The target was the YqcC-like domain-containing protein from Kangiellaceae.

Target sequence: MSSIDWLTKYIEIFDRIEEHMLELELWSESHPGHHKLQSSMPFCVDTLQLEEWLQFVFLPKMREYVEEERLPPGPAQITPIAEETYKDQPELKSLIELLRKFDEISHLSHLH

Starting minibinder sequence: NYAKKLYKILKAIVREYAKNGDDDDDAIFWFELYLMRDFYELWKMEERGEDEEEIIEKILKLLEKFIEFLEEYERSRRRR

All structures and mutation effects described here were inferred from computational predictions, not measured.

The first trial combined Phe29Tyr and Glu32Tyr, and predicted engagement of the target waned. In the binder's second helix, Phe29 had rested against target Lys61 and Met62, and Glu32 against target Pro42. The variant could not be placed reliably, so its contacts were unknown. A hydroxyl in a greasy site or a bulky ring beside the target's loop might have been responsible. The starting design remained the current lead.

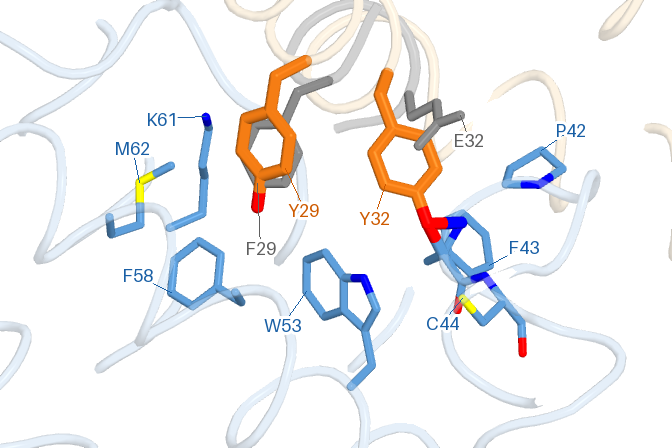
Phe29Tyr and Glu32Tyr near target Pro42, Lys61 and Met62, with old side chains gray, new ones orange and target residues blue. These views use one predicted model apiece and draw its polar contacts as dashes; the discussion ignores those that don't recur across predictions.

The second trial paired Tyr7Phe with Ser76Leu, and the predicted result was essentially no change. In the first helix, Phe7 covered target Ser40, Met41 and Pro42 just as tyrosine had, suggesting that the hydroxyl mattered little. Leu76, in the fourth helix, only grazed target His110. Neither mutation was kept.

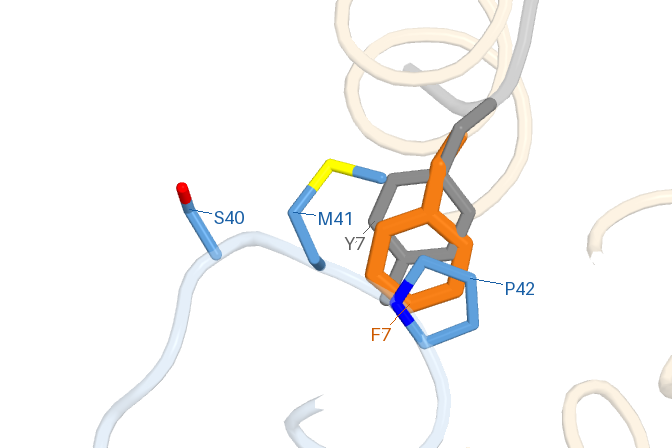
Tyr7Phe beside target Ser40, Met41 and Pro42.

The third trial built Leu33Tyr, Met36Trp and Arg37Thr into the current lead, giving a weaker predicted binder. These positions spanned the turn from the second helix into the third. Leu33 had touched target Trp53 and Ala76, Met36 had nestled among target Phe43, Trp53, Ile78 and Ile81, and Arg37 had lain on target Pro80. No dependable binding mode emerged. Larger rings may have crowded this hydrophobic patch, though no mutation could be blamed individually, and all were dropped.

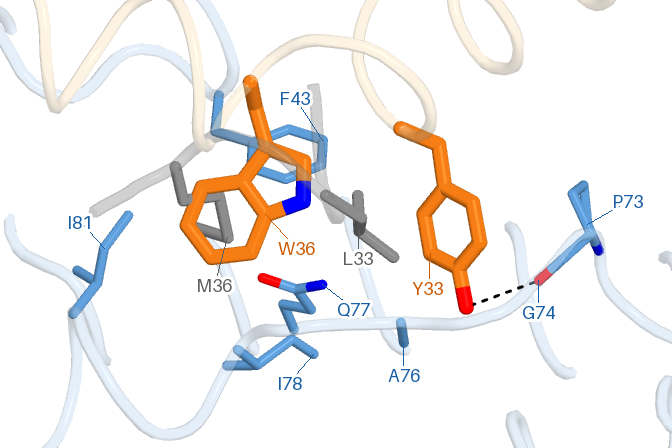
Leu33Tyr and Met36Trp near target Phe43, Ala76, Ile78 and Ile81.

In the fourth trial, the Lys4Pro, Asp26Arg and Arg79Ala variant showed about the same predicted binding. Asp26, in the second helix, had formed salt bridges with target Lys61 and Arg70 and a hydrogen bond with target Tyr65. Arg26 instead lay against target Tyr65 and Pro73 and hydrogen-bonded to the backbone of target Leu71, despite the like charge of Arg70 nearby. Binder Asp23 picked up a salt bridge to Arg70, perhaps compensating. Pro4 still touched target Met41, and Ala79 gave up only a glancing contact. The current lead stood.

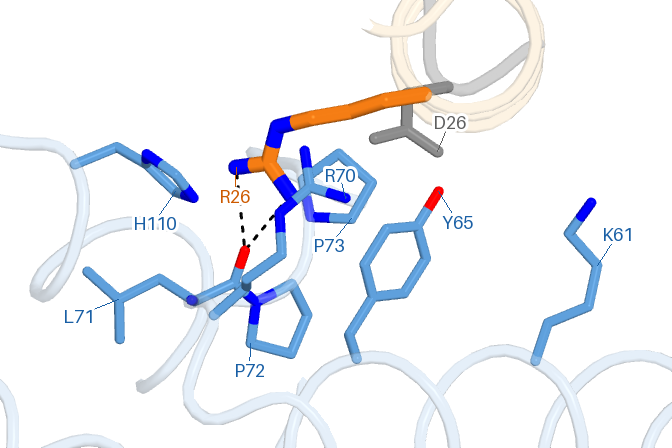
Asp26Arg among target Lys61, Tyr65, Arg70, Leu71 and Pro73.

The fifth trial made Lys4Arg alone, and modelled engagement persisted roughly unchanged. The first-helix arginine kept lysine's contact with target Met41 and added a hydrogen bond to target Ser40 and a salt bridge to target Asp46, while binder Leu33 lost touch with target Trp53. Polar bonds often yield little net benefit when water competes for the same groups. The mutation was set aside.

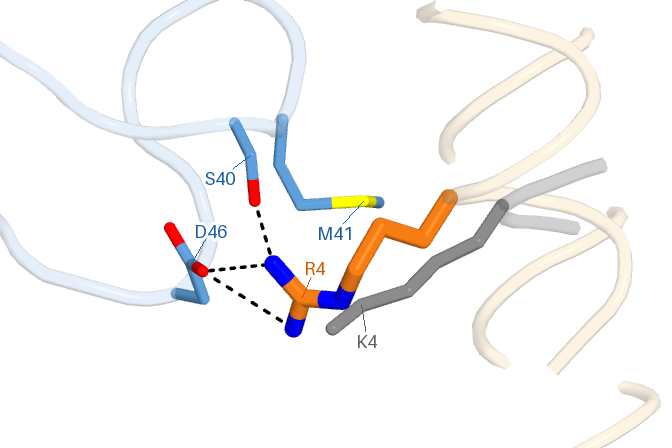
Lys4Arg with target Ser40, Met41 and Asp46.

For Phe29Trp, in the sixth trial, the prediction was neither a gain nor a loss. The larger ring reached beyond target Lys61 and Met62 to Trp53, Val57, Phe58, Tyr65 and Pro73. However, binder Asp26 lost its salt bridge to Lys61, and binder Glu32 left target Pro42. The site evidently had room for tryptophan, but those losses may have offset the wider coverage. Phe29 stayed.

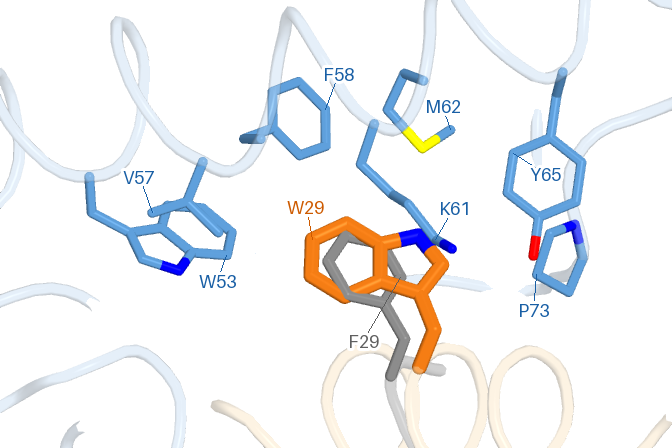
Phe29Trp against target Trp53, Phe58, Lys61, Met62 and Tyr65.

The seventh trial introduced Tyr7Met and Trp30Phe, producing a stronger predicted binder. Met7 retained only target Pro42 from tyrosine's contacts, while Phe30, in the second helix, lay on target Pro73 and Gly74 as tryptophan had. Elsewhere, binder Lys11 hydrogen-bonded to the backbone of target Ser40, binder Phe29 reached target Pro73, and binder Phe39 reached target Met41. Smaller side chains may have let their neighbors settle against the target's loops, though the credit could not be divided. This variant became the current lead.

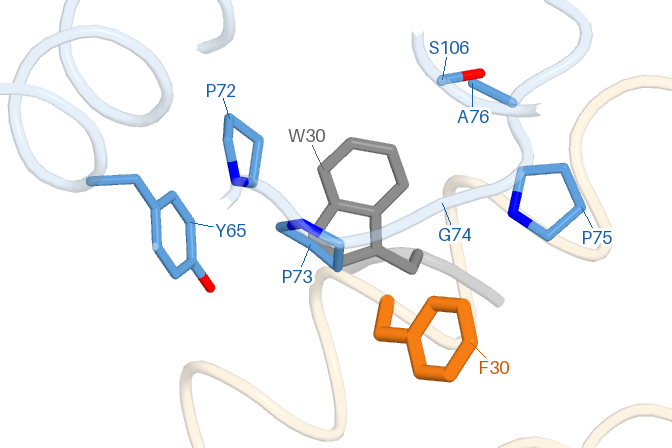
Trp30Phe beside target Pro72, Pro73 and Gly74.

In the eighth trial, the Lys11Val and Asp25Glu variant showed poorer predicted binding. Valine could not replace the hydrogen bond from first-helix Lys11 to the backbone of target Ser40, and Glu25 lost aspartate's faint contact with target Lys61. The missing hydrogen bond was a plausible cause, although untested by itself. New packing by binder Phe29 and Leu33 on target Phe58 apparently did not compensate, and both mutations were discarded.

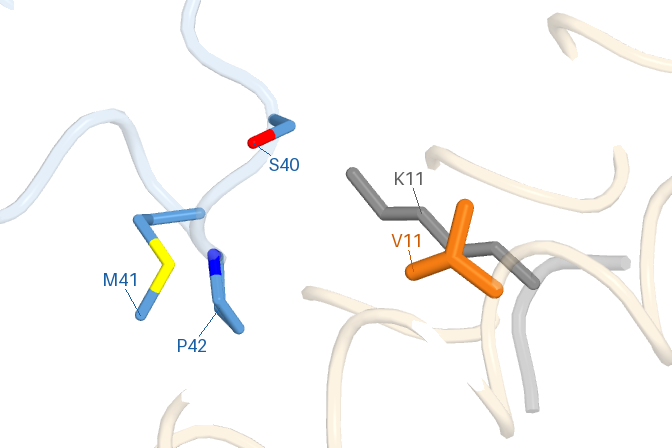
Lys11Val near target Ser40, Met41 and Pro42.

The ninth trial made Ala3Ile, and predicted engagement intensified. Near the start of the first helix, alanine had scarcely reached target Met41, whereas isoleucine packed against it. No other contact changed, so the gain probably came from burying more of the methionine's nonpolar surface. Ile3 joined the current lead.

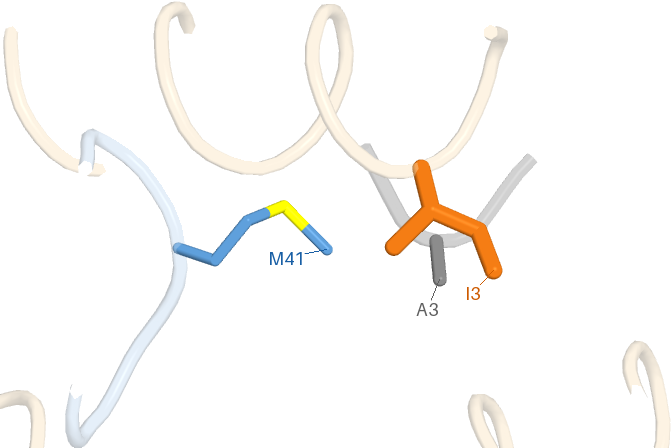
Ala3Ile next to target Met41.

For Tyr40Gln, in the tenth trial, the prediction was a large loss. In the third helix, Tyr40 had lain across target Phe43, Ile81 and Glu84. Glutamine kept Phe43 and Ile81 and touched target Val45, but left Glu84, while binder Lys4 lost a salt bridge to target Asp46. A polar amide was probably a poor cover for this largely hydrophobic surface. The mutation was rejected.

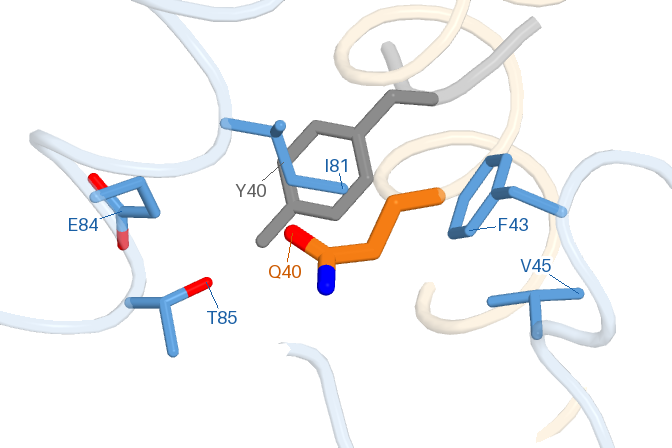
Tyr40Gln among target Phe43, Val45, Ile81 and Glu84.

The eleventh trial added Tyr40Val, Trp43Met and Leu60Glu to the current lead, yielding a far weaker predicted binder. Val40 reached only target Ile81. One helical turn along, Met43 held target Met41 but lost tryptophan's contacts with target Val45 and Asp46. The binder shifted, and its Ile3 came away from Met41. Shrinking neighboring aromatics together may have removed too much support. Position 60 made no steady target contact, but a charge there might have disturbed the binder's fourth helix. None was retained.

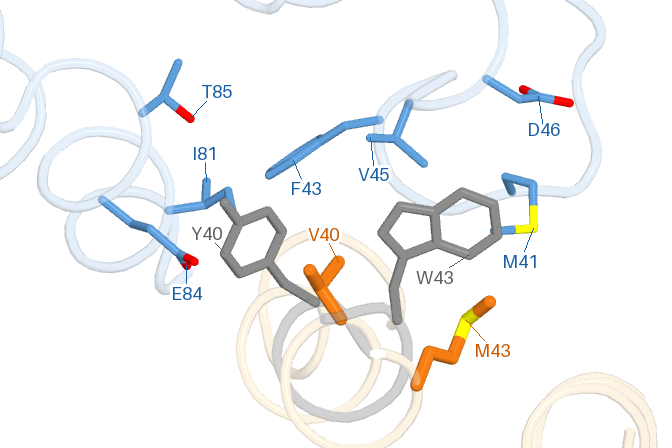
Tyr40Val and Trp43Met facing target Met41, Val45, Asp46 and Ile81.

In the twelfth trial, the Glu32Arg, Leu33Pro and Phe39Tyr variant showed much poorer predicted binding. Glu32 had touched target Pro42, Leu33 target Ala76, and third-helix Phe39 target Met41, Pro42, Phe43 and Val45. The variant's placement was too uncertain to interpret. Proline tends to break helices, making it a suspect, but the charge reversal and added hydroxyl could also have contributed. The current lead was unchanged.

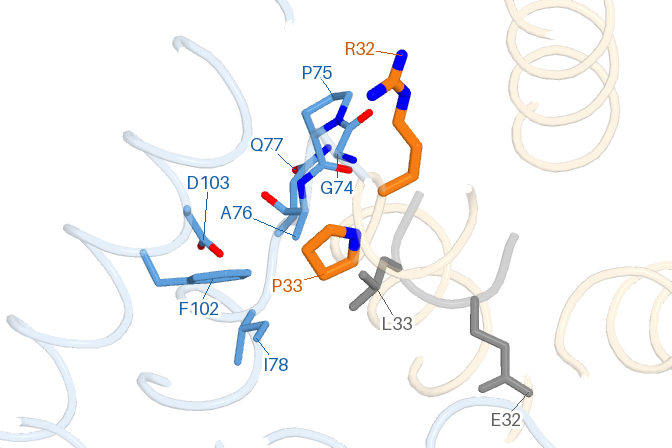
Leu33Pro and Glu32Arg, laid onto the earlier design's pose, near target Pro75, Ala76 and Gln77.

The thirteenth trial paired Asp26Glu with Leu33Asp, and predicted engagement fell sharply. No trustworthy complex emerged. Glu26 preserved the charge that had paired with target Lys61 and Arg70, whereas Asp33 put a carboxylate where leucine had met target Ala76. Burying that charge seemed the likelier problem, and the pair was dropped.

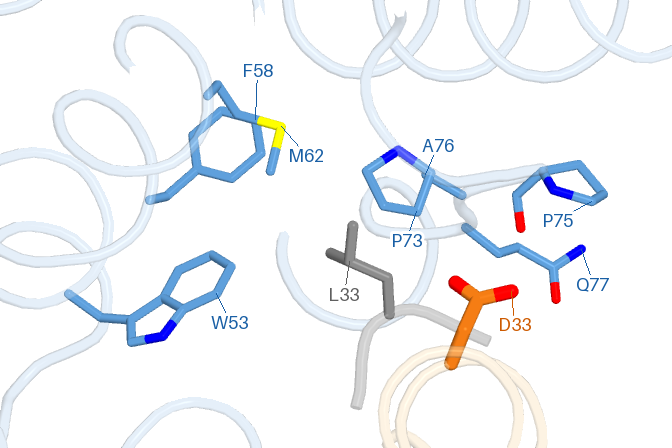
Leu33Asp near target Trp53, Phe58 and Ala76.

For Leu33Arg with Arg79Gln, in the fourteenth trial, the prediction was a large loss, again without a reliable binding mode. Arg79, in the fourth helix, had packed and hydrogen-bonded against target His112, but its replacement had been tolerated in the fourth trial. Suspicion therefore fell on position 33, whose nonpolar surroundings seemed to suit neither charge. Both mutations were abandoned.

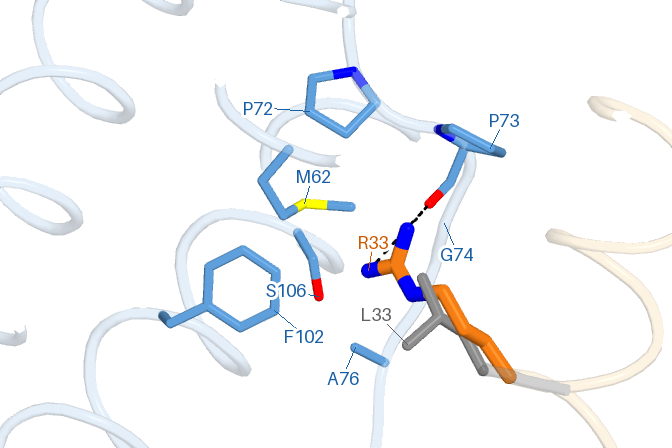
Leu33Arg near target Met62, Pro73 and Ala76.

The fifteenth trial combined Met36Gly, Tyr40Val and Asp51Ser, giving a stronger predicted binder. Gly36 surrendered methionine's hydrophobic contacts and only brushed target Gln77 and Pro80. Val40 left target Phe43 but packed on target Pro80, Ile81 and Glu84, and Ser51, in a loop, stayed clear of the target. Binder Leu33 gained target Trp53 and a backbone-to-backbone hydrogen bond with target Gln77, while binder Phe29 moved onto target Phe58. Glycine's small size and flexibility may have let the turn sit closer. Tyr40Val had also been in the eleventh trial, so its effect probably depended on its neighbors. All three mutations entered the current lead.

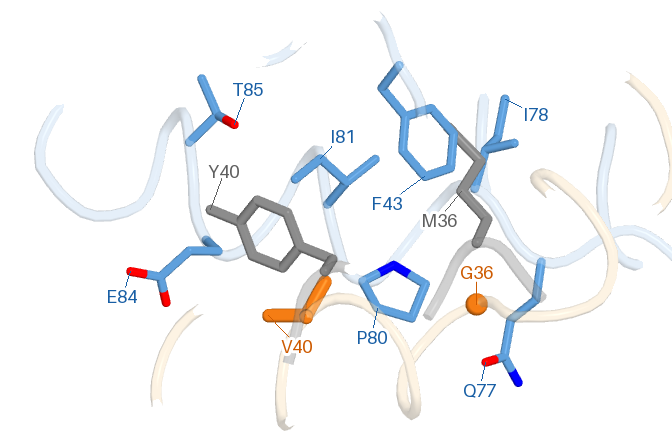
Tyr40Val and Met36Gly beside target Gln77, Pro80, Ile81 and Glu84.

In the sixteenth trial, the Asp25Glu, Phe39Leu and Arg75Glu variant showed essentially unchanged predicted binding. Leu39 kept target Pro42 but lost target Phe43 and Val45, and positions 25 and 75 made no steady contact before or after. Binder Ile3 and Val40 also lost some packing. The contacts did not explain why this cost so little, and the mutations were not adopted.

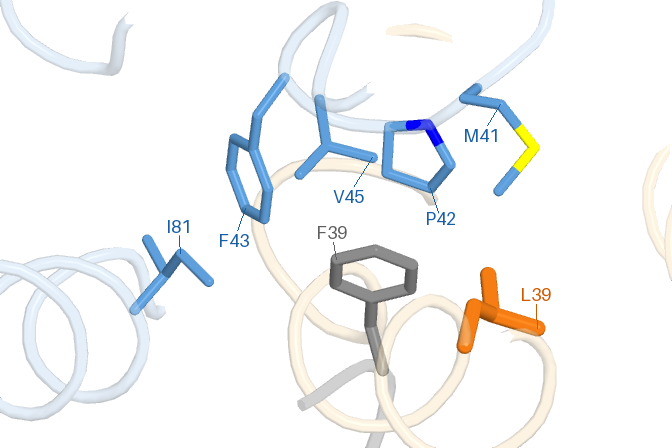
Phe39Leu near target Pro42, Phe43 and Val45.

The best design overall came from the fifteenth trial and carried Ala3Ile, Tyr7Met, Trp30Phe, Met36Gly, Tyr40Val and Asp51Ser. It was predicted to bind far better than the start, with a confidently modelled interface.

Final sequence: NYIKKLMKILKAIVREYAKNGDDDDDAIFFFELYLGRDFVELWKMEERGESEEEIIEKILKLLEKFIEFLEEYERSRRRR

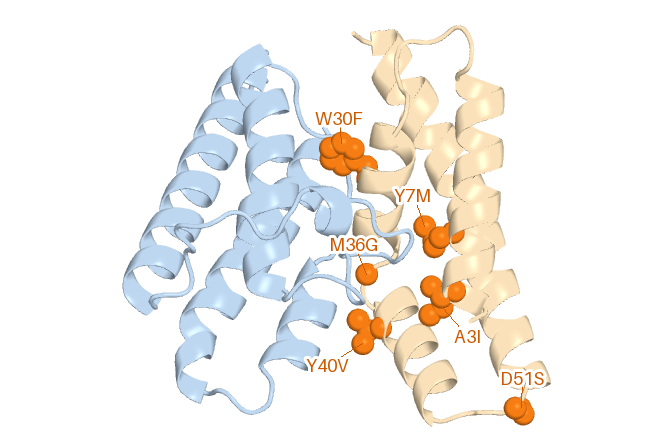
The final complex, with the target pale blue, the binder pale orange and side chains that differ from the start as orange spheres.

For this target, the predictions favored a hydrophobic center made of well-fitted side chains. Binder position 29 suited an aromatic ring against target Trp53, Phe58 and Met62, and Phe30 covered target Pro72 and Pro73. Leu33 sat among target Trp53, Phe58, Ala76 and Ile78, with its backbone bonded to target Gln77. The target's Met41 to Val45 loop took nonpolar residues at binder positions 3, 7 and 39, along with Trp43. Beside target Pro80 and Ile81, position 40 suited tyrosine or, in the design with Gly36, valine. Salt bridges lined the rim, from binder Lys4, Asp26, Arg37 and Lys44 to target Asp46, Lys61, Glu83 and Glu84 respectively, although positions 4 and 26 tolerated change.

The predictions argued against glutamine at position 40 and, less directly because other mutations were present, against charge or proline at 33, extra bulk at 33 and 36 together, shrinking 40 and 43 together, and removing Lys11.